# Tuning an antibody against a Streptomyces phosphopantetheine-binding protein

The target is a phosphopantetheine-binding protein from Streptomyces, or possibly one domain of it, and the binder is an antibody Fv.

Target sequence: MSPEAQQDAEHPGGADRPPYVAPRTPAEQQVADVWSALLNVERVGAHDDFFGLSGTSLLLLRLSARLEAASGSPVDLAKLFEATTVEAQALLIGRQQPEPDGPKLVRRSRPGAESQ

Starting design: VH: DVQLQESGPSLVKPSQTLSLTCSVTGDSITSGRWSWIRKFPGNRLEYMGYVGPYGFTAYNPSLKSRISITRDTSKNQYYLDLNSVTTEDTATYYCANILRGYWGQGTLVTVSA VL: DIVLTQSPATLSVTPGNSVSLSCRASQSVYIFLHWYQQKSHESPRLLIKYATTLHSGIPSRFSGSGSGTDFTLSINSVETEDFGMYFCQQIFSTAMTFGGGTKLEIK

Co-folded model of the target and the binder:
Amino acid sequence: MSPEAQQDAEHPGGADRPPYVAPRTPAEQQVADVWSALLNVERVGAHDDFFGLSGTSLLLLRLSARLEAASGSPVDLAKLFEATTVEAQALLIGRQQPEPDGPKLVRRSRPGAESQ
Amino acid sequence: DVQLQESGPSLVKPSQTLSLTCSVTGDSITSGRWSWIRKFPGNRLEYMGYVGPYGFTAYNPSLKSRISITRDTSKNQYYLDLNSVTTEDTATYYCANILRGYWGQGTLVTVSA
Amino acid sequence: DIVLTQSPATLSVTPGNSVSLSCRASQSVYIFLHWYQQKSHESPRLLIKYATTLHSGIPSRFSGSGSGTDFTLSINSVETEDFGMYFCQQIFSTAMTFGGGTKLEIK
Repeated sequence: MSPEAQQDAEHPGGADRPPYVAPRTPAEQQVADVWSALLNVERVGAHDDFFGLSGTSLLLLRLSARLEAASGSPVDLAKLFEATTVEAQALLIGRQQPEPDGPKLVRRSRPGAESQ
Repeated sequence: DVQLQESGPSLVKPSQTLSLTCSVTGDSITSGRWSWIRKFPGNRLEYMGYVGPYGFTAYNPSLKSRISITRDTSKNQYYLDLNSVTTEDTATYYCANILRGYWGQGTLVTVSA
Repeated sequence: DIVLTQSPATLSVTPGNSVSLSCRASQSVYIFLHWYQQKSHESPRLLIKYATTLHSGIPSRFSGSGSGTDFTLSINSVETEDFGMYFCQQIFSTAMTFGGGTKLEIK
């Protein structure tokens, strides 16, 4: 008896994606928007997987360039290959983003191009 | 630590289906690419295919008409079915997550009348 | 399919000397090439990922270089434990492929 039937049960009606979780941070939203454009998927959630949405190594090259442009920080291609979810990629670009300028407790007060 | 362990028959008759199980501990098969690879006598390695996070599968074109890779995330296991085997399918079969560097110990399957 | 051609098929070396193993791809795979060691009766062991990155726990005498179509695995000062088979694998295409292997043996 082939486990093929079990795989189909795991994908009844194509529902094998994780439950949708809206991007929860600006970095997750940036990643999700880039994926939506590259993969032609209308709604990309924080727990979606790039290769599970039919991403390829060729598209990963384009993803790297687009994420760098969107985040303003270099993105290591090899690290992107291993960070397969929106959440994981957002962590990569979030660690590389400049820290907000301003008082530690002032929350979102802003300063422009400040140090890390 | 992550462990992958192959299980299944060591002897299969020609024309039958070869069915193997990979049991994974220490990591979840709900993410990543979970593969089957085989090594023929004479040290030639052949990538057979994988199952991905959403159950997406990709197979070696030379096997596409005979191979099926499936998974059961509740058991954290994934499976190989290879139909219509011949003696040329005699090999050591490995389950692996090659991107993360995890390999099972391998299981020798002999196809013989 | 992307064909990986490894050379030489067999390489004899005296322990202490350094060697280089070649892997040539039939088309560009960028950096998406891994190197493995496999000793008799063992599973493949990942040595180098993404052409040049040393995998965790692998001795620094191993190194990888190259991109595109020409790749090299170098072993500086070969030790007796290094003898065995070495394979390259491309992970660029979904039909991932392995090279035919290089056997490293004592001279």

The starting design sits against a helical face of the target. Light F32, light Y50, light I91 and heavy L99 gather around target F81. Light F32 also reaches target L61 and L77, light I31 rests on target L77, and light Y50 on target A78. Light F92 lies against target S57 and hydrogen-bonds to it through the backbone, while heavy R33 leans on target F51.

Numbering runs sequentially along each chain, and "heavy" or "light" always marks an antibody residue. All structures and binding outcomes here are computed predictions, with no experiment behind them. Each mutant is built on the baseline, the best design up to that point, and compared with it.

## 1. What does heavy P53Y + light F32E do to the predicted strength of the complex?

It weakens it greatly. No reliable binding position emerges, so the baseline stands. Heavy P53 in CDR-H2 only grazes target D49, whereas light F32 in CDR-L1 covers target L61, L77 and F81. A charged glutamate is a poor match for that oily patch, though the bulky new tyrosine could also be responsible.

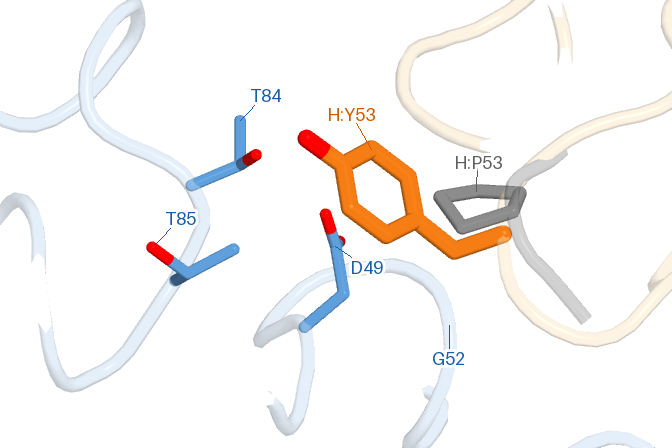
Heavy P53Y near target D49, G52, T84 and T85, with the old side chain gray, the new one orange and target residues blue. Only one of the repeated predictions is pictured each time, with dashes for its possible hydrogen bonds; the text goes by what most predictions agree on, which may be fewer bonds.

## 2. Up, down or flat: predicted binding after heavy G55R?

Flat. The antibody shifts, but neither glycine nor arginine at this CDR-H2 position keeps in touch with the target. The added charge apparently finds no partner, and the replacement is dropped.

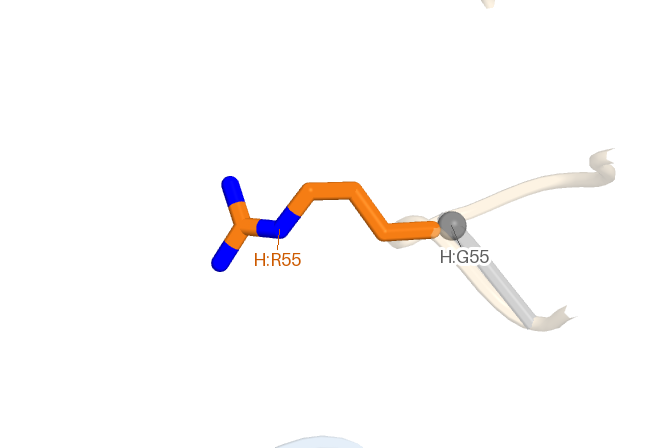
Heavy G55R, with no target residue close enough to be drawn.

## 3. Does heavy I29V + light F92I push the expected affinity up or down?

Sharply down. The complex has no dependable arrangement, and neither replacement is kept. Heavy I29 in CDR-H1 has no lasting target contact, while light F92 in CDR-L3 sits on target S57. Isoleucine retains the backbone group that hydrogen-bonds there, but its branched shape may seat the loop differently. An indirect effect of the smaller heavy V29 is also possible.

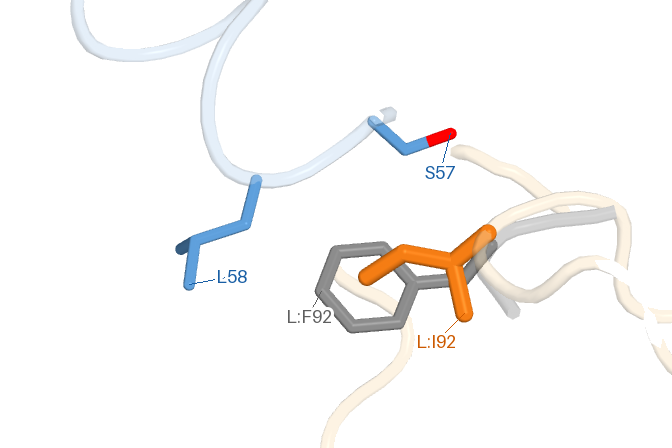
Light F92I beside target S57 and L58.

## 4. Is the light Y50R version predicted to bind better than the baseline?

No, it is a far poorer binder in the model. Light Y50 in CDR-L2 lies across target A78 and F81, and with arginine the antibody finds no convincing placement. This lone replacement suggests that a flat ring suits the surface better than a flexible, charged chain, even with acidic target E82 nearby. The tyrosine stays.

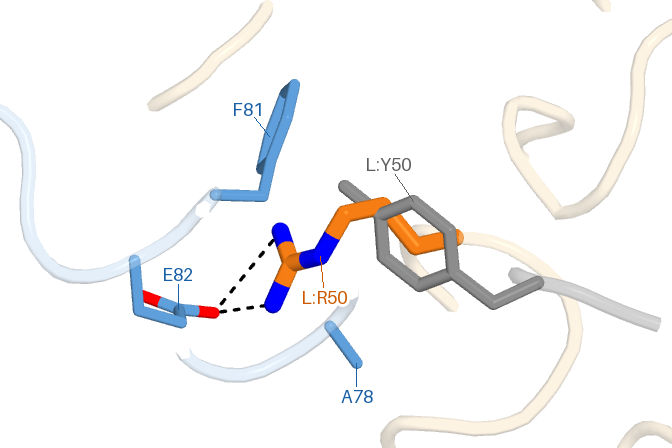
Light Y50R with target A78, F81 and E82.

## 5. How does light F32R change the modelled strength of the complex?

It weakens it severely. The ring that covers target L61, L77 and F81 is gone, and the docking becomes uncertain. This time light F32 changes alone, so the loss is its own. With the earlier glutamate, it suggests that this hydrophobic patch disfavors either charge. The baseline is unchanged.

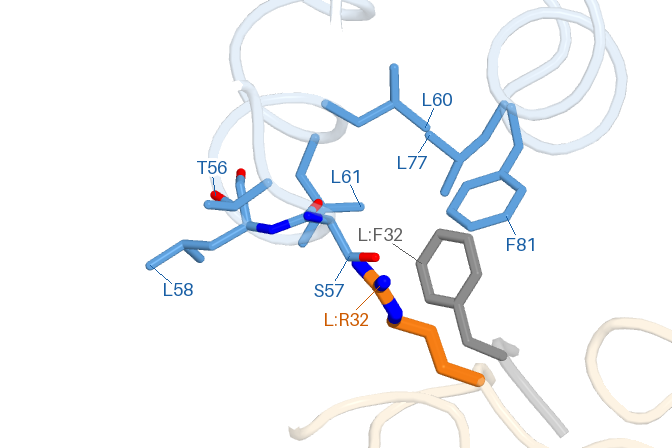
Light F32R among target S57, L58, L60, L61, L77 and F81.

## 6. Up, down or flat: computed binding after heavy L99N + light T53N?

Up, and this mutant becomes the baseline. In CDR-H3, heavy L99 rests on target F81, whereas the asparagine lies against target E82. In CDR-L2, light N53 brushes target A78, where threonine has no regular contact. The antibody repositions, and light Y50 gains a hydrogen bond to target E82. A better polar match around that glutamate may explain the gain, but neither replacement can claim it alone.

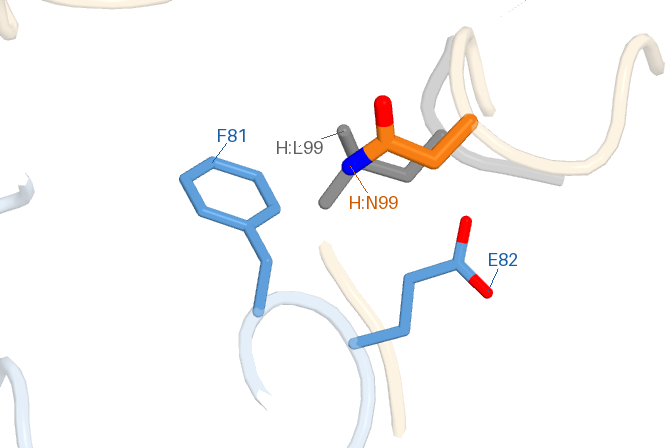
Heavy L99N next to target F81 and E82.

## 7. Which way does heavy R33L + light F32S move the predicted affinity?

Far down. No trustworthy complex forms in the model, and both replacements are discarded. In the baseline, heavy R33 in CDR-H1 spans target F51 and F81, and light F32 meets target S57, L77 and F81. Leucine lacks arginine's reach, and serine offers little hydrophobic surface. Target F81 thus probably loses cover from both chains.

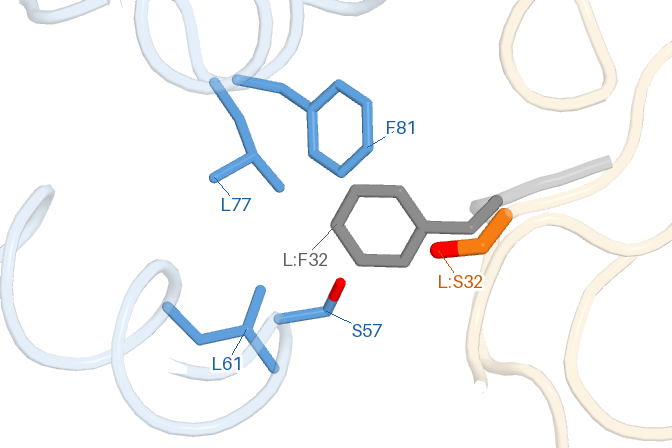
Light F32S facing target S57, L61, L77 and F81.

## 8. Is heavy Y59W + light K49D expected to outperform the baseline?

No, its predicted binding is much poorer, with no settled position on the target. Light K49, a framework residue, forms a salt bridge with target E82, and aspartate would turn that attraction into repulsion. Heavy Y59 in CDR-H2 has no persistent target contact, although the larger tryptophan cannot be cleared of blame. Neither is kept.

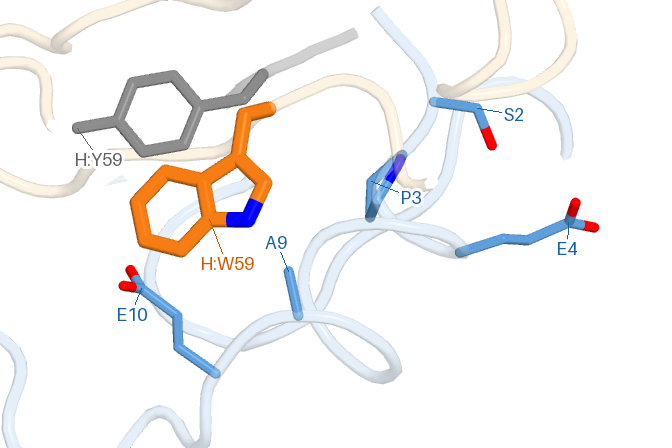
Heavy Y59W with target S2, P3, E4, A9 and E10.

## 9. What does heavy G55N + light A95S do to the computed strength of the complex?

It strengthens it, and both replacements enter the baseline. Heavy N55 skims target D16, just as the glycine does in the preceding baseline. Light 95 in CDR-L3 has no stable target contact as alanine or serine. The antibody shifts, but these contacts do not explain the improvement.

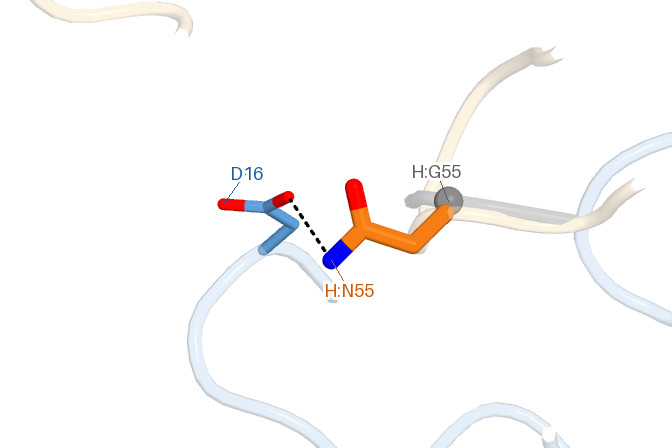
Heavy G55N near target D16.

## 10. Up, down or flat: expected binding after light N53T + light T94N?

Flat, so the baseline holds. Restoring threonine at light 53 removes the faint touch on target A78, and light 94 in CDR-L3 engages the target in neither form. As the antibody moves, heavy Y54 picks up target G13. Light N53 therefore looks dispensable, unless the second replacement masks a loss.

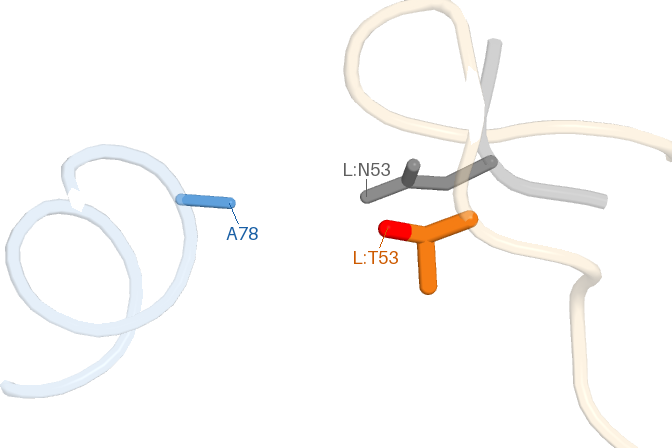
Light N53T near target A78.

## 11. Does heavy F56I + light K49Q raise or lower the modelled affinity?

It lowers it, and the pair is set aside. Neutral glutamine gives up the salt bridge from light K49 to target E82. In CDR-H2, heavy F56 grazes target F51 and G52, and isoleucine only the latter. Heavy N99 gains contact with target F81 in the shifted complex. The lost charge pair is a plausible cause, consistent with the aspartate mutant, but both tests include a second replacement.

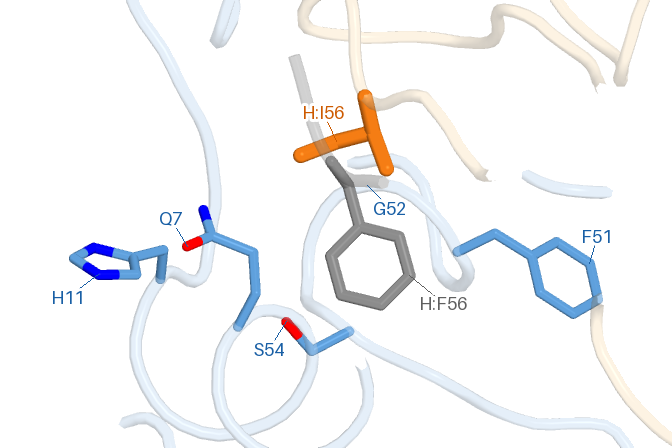
Heavy F56I with target Q7, H11, F51, G52 and S54.

## 12. Is heavy Y54G + light T94N a better predicted binder than the baseline?

No, it is a poorer one and is not kept. Heavy Y54 in CDR-H2 rests on target P18, while glycine merely brushes target D16. The antibody shifts and heavy N99 meets target F81, but light N94 again makes no lasting contact. Since light T94N also appears in a neutral mutant, the missing tyrosine ring is the likelier cause.

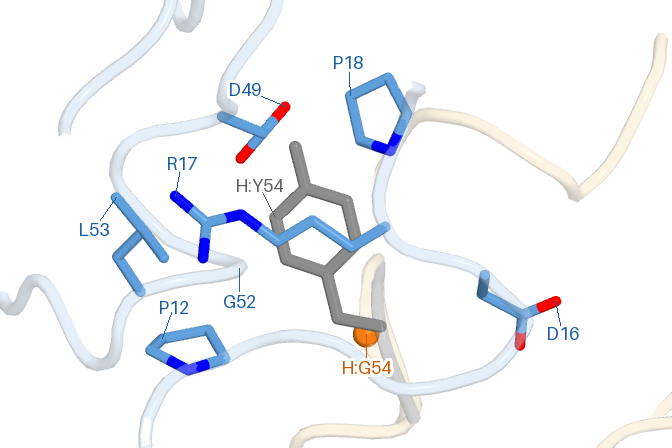
Heavy Y54G with target P12, D16, R17, P18, D49, G52 and L53.

## 13. What does heavy F56V do to the expected strength of the complex?

It strengthens it, making this the new baseline. Where phenylalanine only skims target F51 and G52, valine nestles against target G52 and S54. The smaller side chain may let CDR-H2 settle closer to the target, outweighing the contact that light F32 loses with target L61 as the antibody moves. The similar isoleucine is tested only alongside light K49Q, so its own effect is unknown.

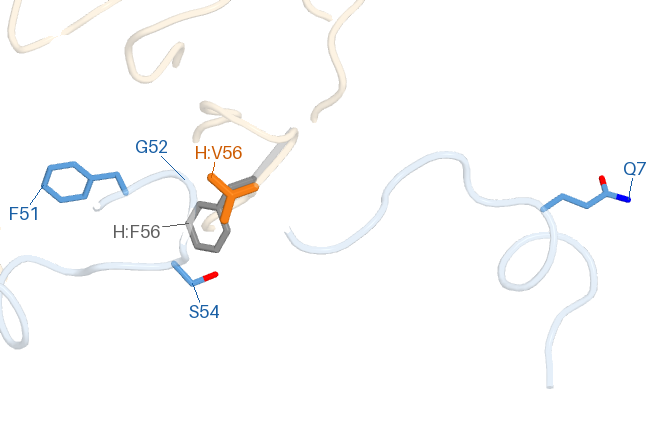
Heavy F56V with target Q7, F51, G52 and S54.

## 14. Up, down or flat: modelled binding after light F32S + light Y50I?

Steeply down, with no credible docking, so the baseline remains. Light F32 covers target S57, L77 and F81. Light Y50 covers target A78, F81 and E82 and hydrogen-bonds to the glutamate. Serine is too small to stand in for the first ring, and isoleucine lacks the second's flat face and hydroxyl. Either loss could be enough.

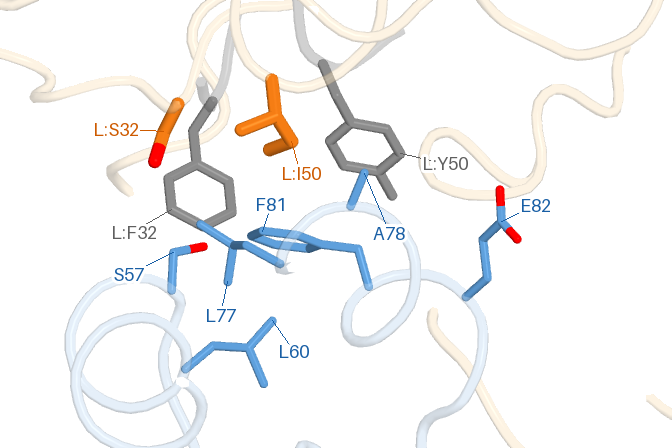
Light F32S + light Y50I with target S57, L60, L77, A78, F81 and E82.

## 15. Does heavy V56F + heavy N99A push the predicted affinity up or down?

Down, and both replacements are left behind. The restored phenylalanine meets target D49 and G52 instead of G52 and S54, and heavy A99 touches target E82 where asparagine touches F81. In the shifted complex, heavy R100 forms a salt bridge with target E82, light Y30 reaches target L58, and heavy Y54 reaches target H47.

However, heavy Y54 lets go of target D16 and R17, and heavy P53 leaves target D49. The bulkier ring may unseat CDR-H2, which fits the earlier gain from valine, though the alanine could contribute.

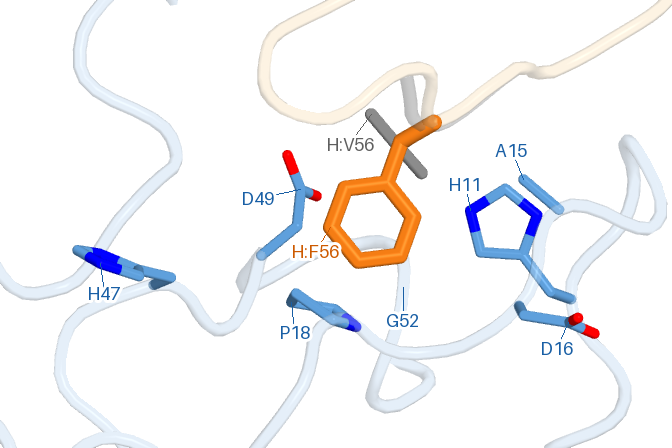
Heavy V56F with target H11, A15, D16, P18, H47, D49 and G52.

## Which design comes out best?

Mutant 13 does, with a confidently modelled interface and far better predicted binding than the start. It carries heavy G55N + heavy F56V + heavy L99N + light T53N + light A95S.

Final design: VH: DVQLQESGPSLVKPSQTLSLTCSVTGDSITSGRWSWIRKFPGNRLEYMGYVGPYNVTAYNPSLKSRISITRDTSKNQYYLDLNSVTTEDTATYYCANINRGYWGQGTLVTVSA VL: DIVLTQSPATLSVTPGNSVSLSCRASQSVYIFLHWYQQKSHESPRLLIKYATNLHSGIPSRFSGSGSGTDFTLSINSVETEDFGMYFCQQIFSTSMTFGGGTKLEIK

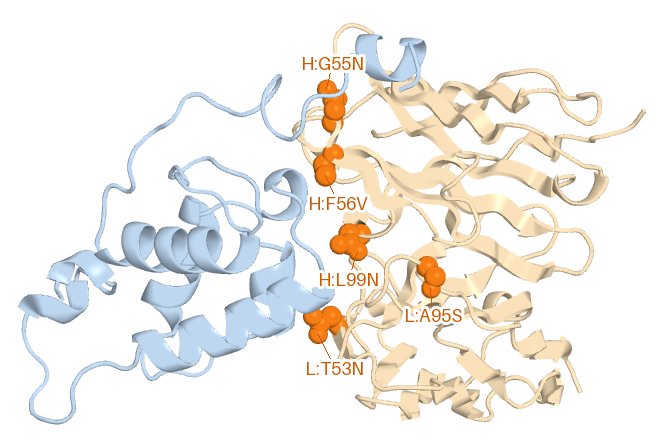
The whole final complex, with the target pale blue, the binder pale orange and side chains that differ from the start as orange spheres.

## What does this target want from a binder?

The predictions favor aromatic cover for the helical patch around target L77, A78 and F81. Light F32 and light Y50 supply it, supported by light I31, light I91 and heavy R33. Light F92 rests on target S57 and L58, and the light I91 backbone hydrogen-bonds to target S57. Beside this patch, target E82 appears to want polar partners: the positive charge of light K49 and the hydroxyl of light Y50. Asparagine suits heavy 99, though it is never tested alone.

On the heavy side, the models favor a large ring at heavy 54 and a compact valine at heavy 56. Heavy Y54 lies among target G13, D16, R17, P18, D49, G52 and L53 and hydrogen-bonds to the target D49 backbone, while framework heavy R71 forms a salt bridge with target D16.

The predictions argue most clearly against arginine at light 32 or light 50 and phenylalanine at heavy 56. Paired replacements also warn against glutamate or serine at light 32, losing the charge of light K49, and removing the ring of heavy Y54 or light F92.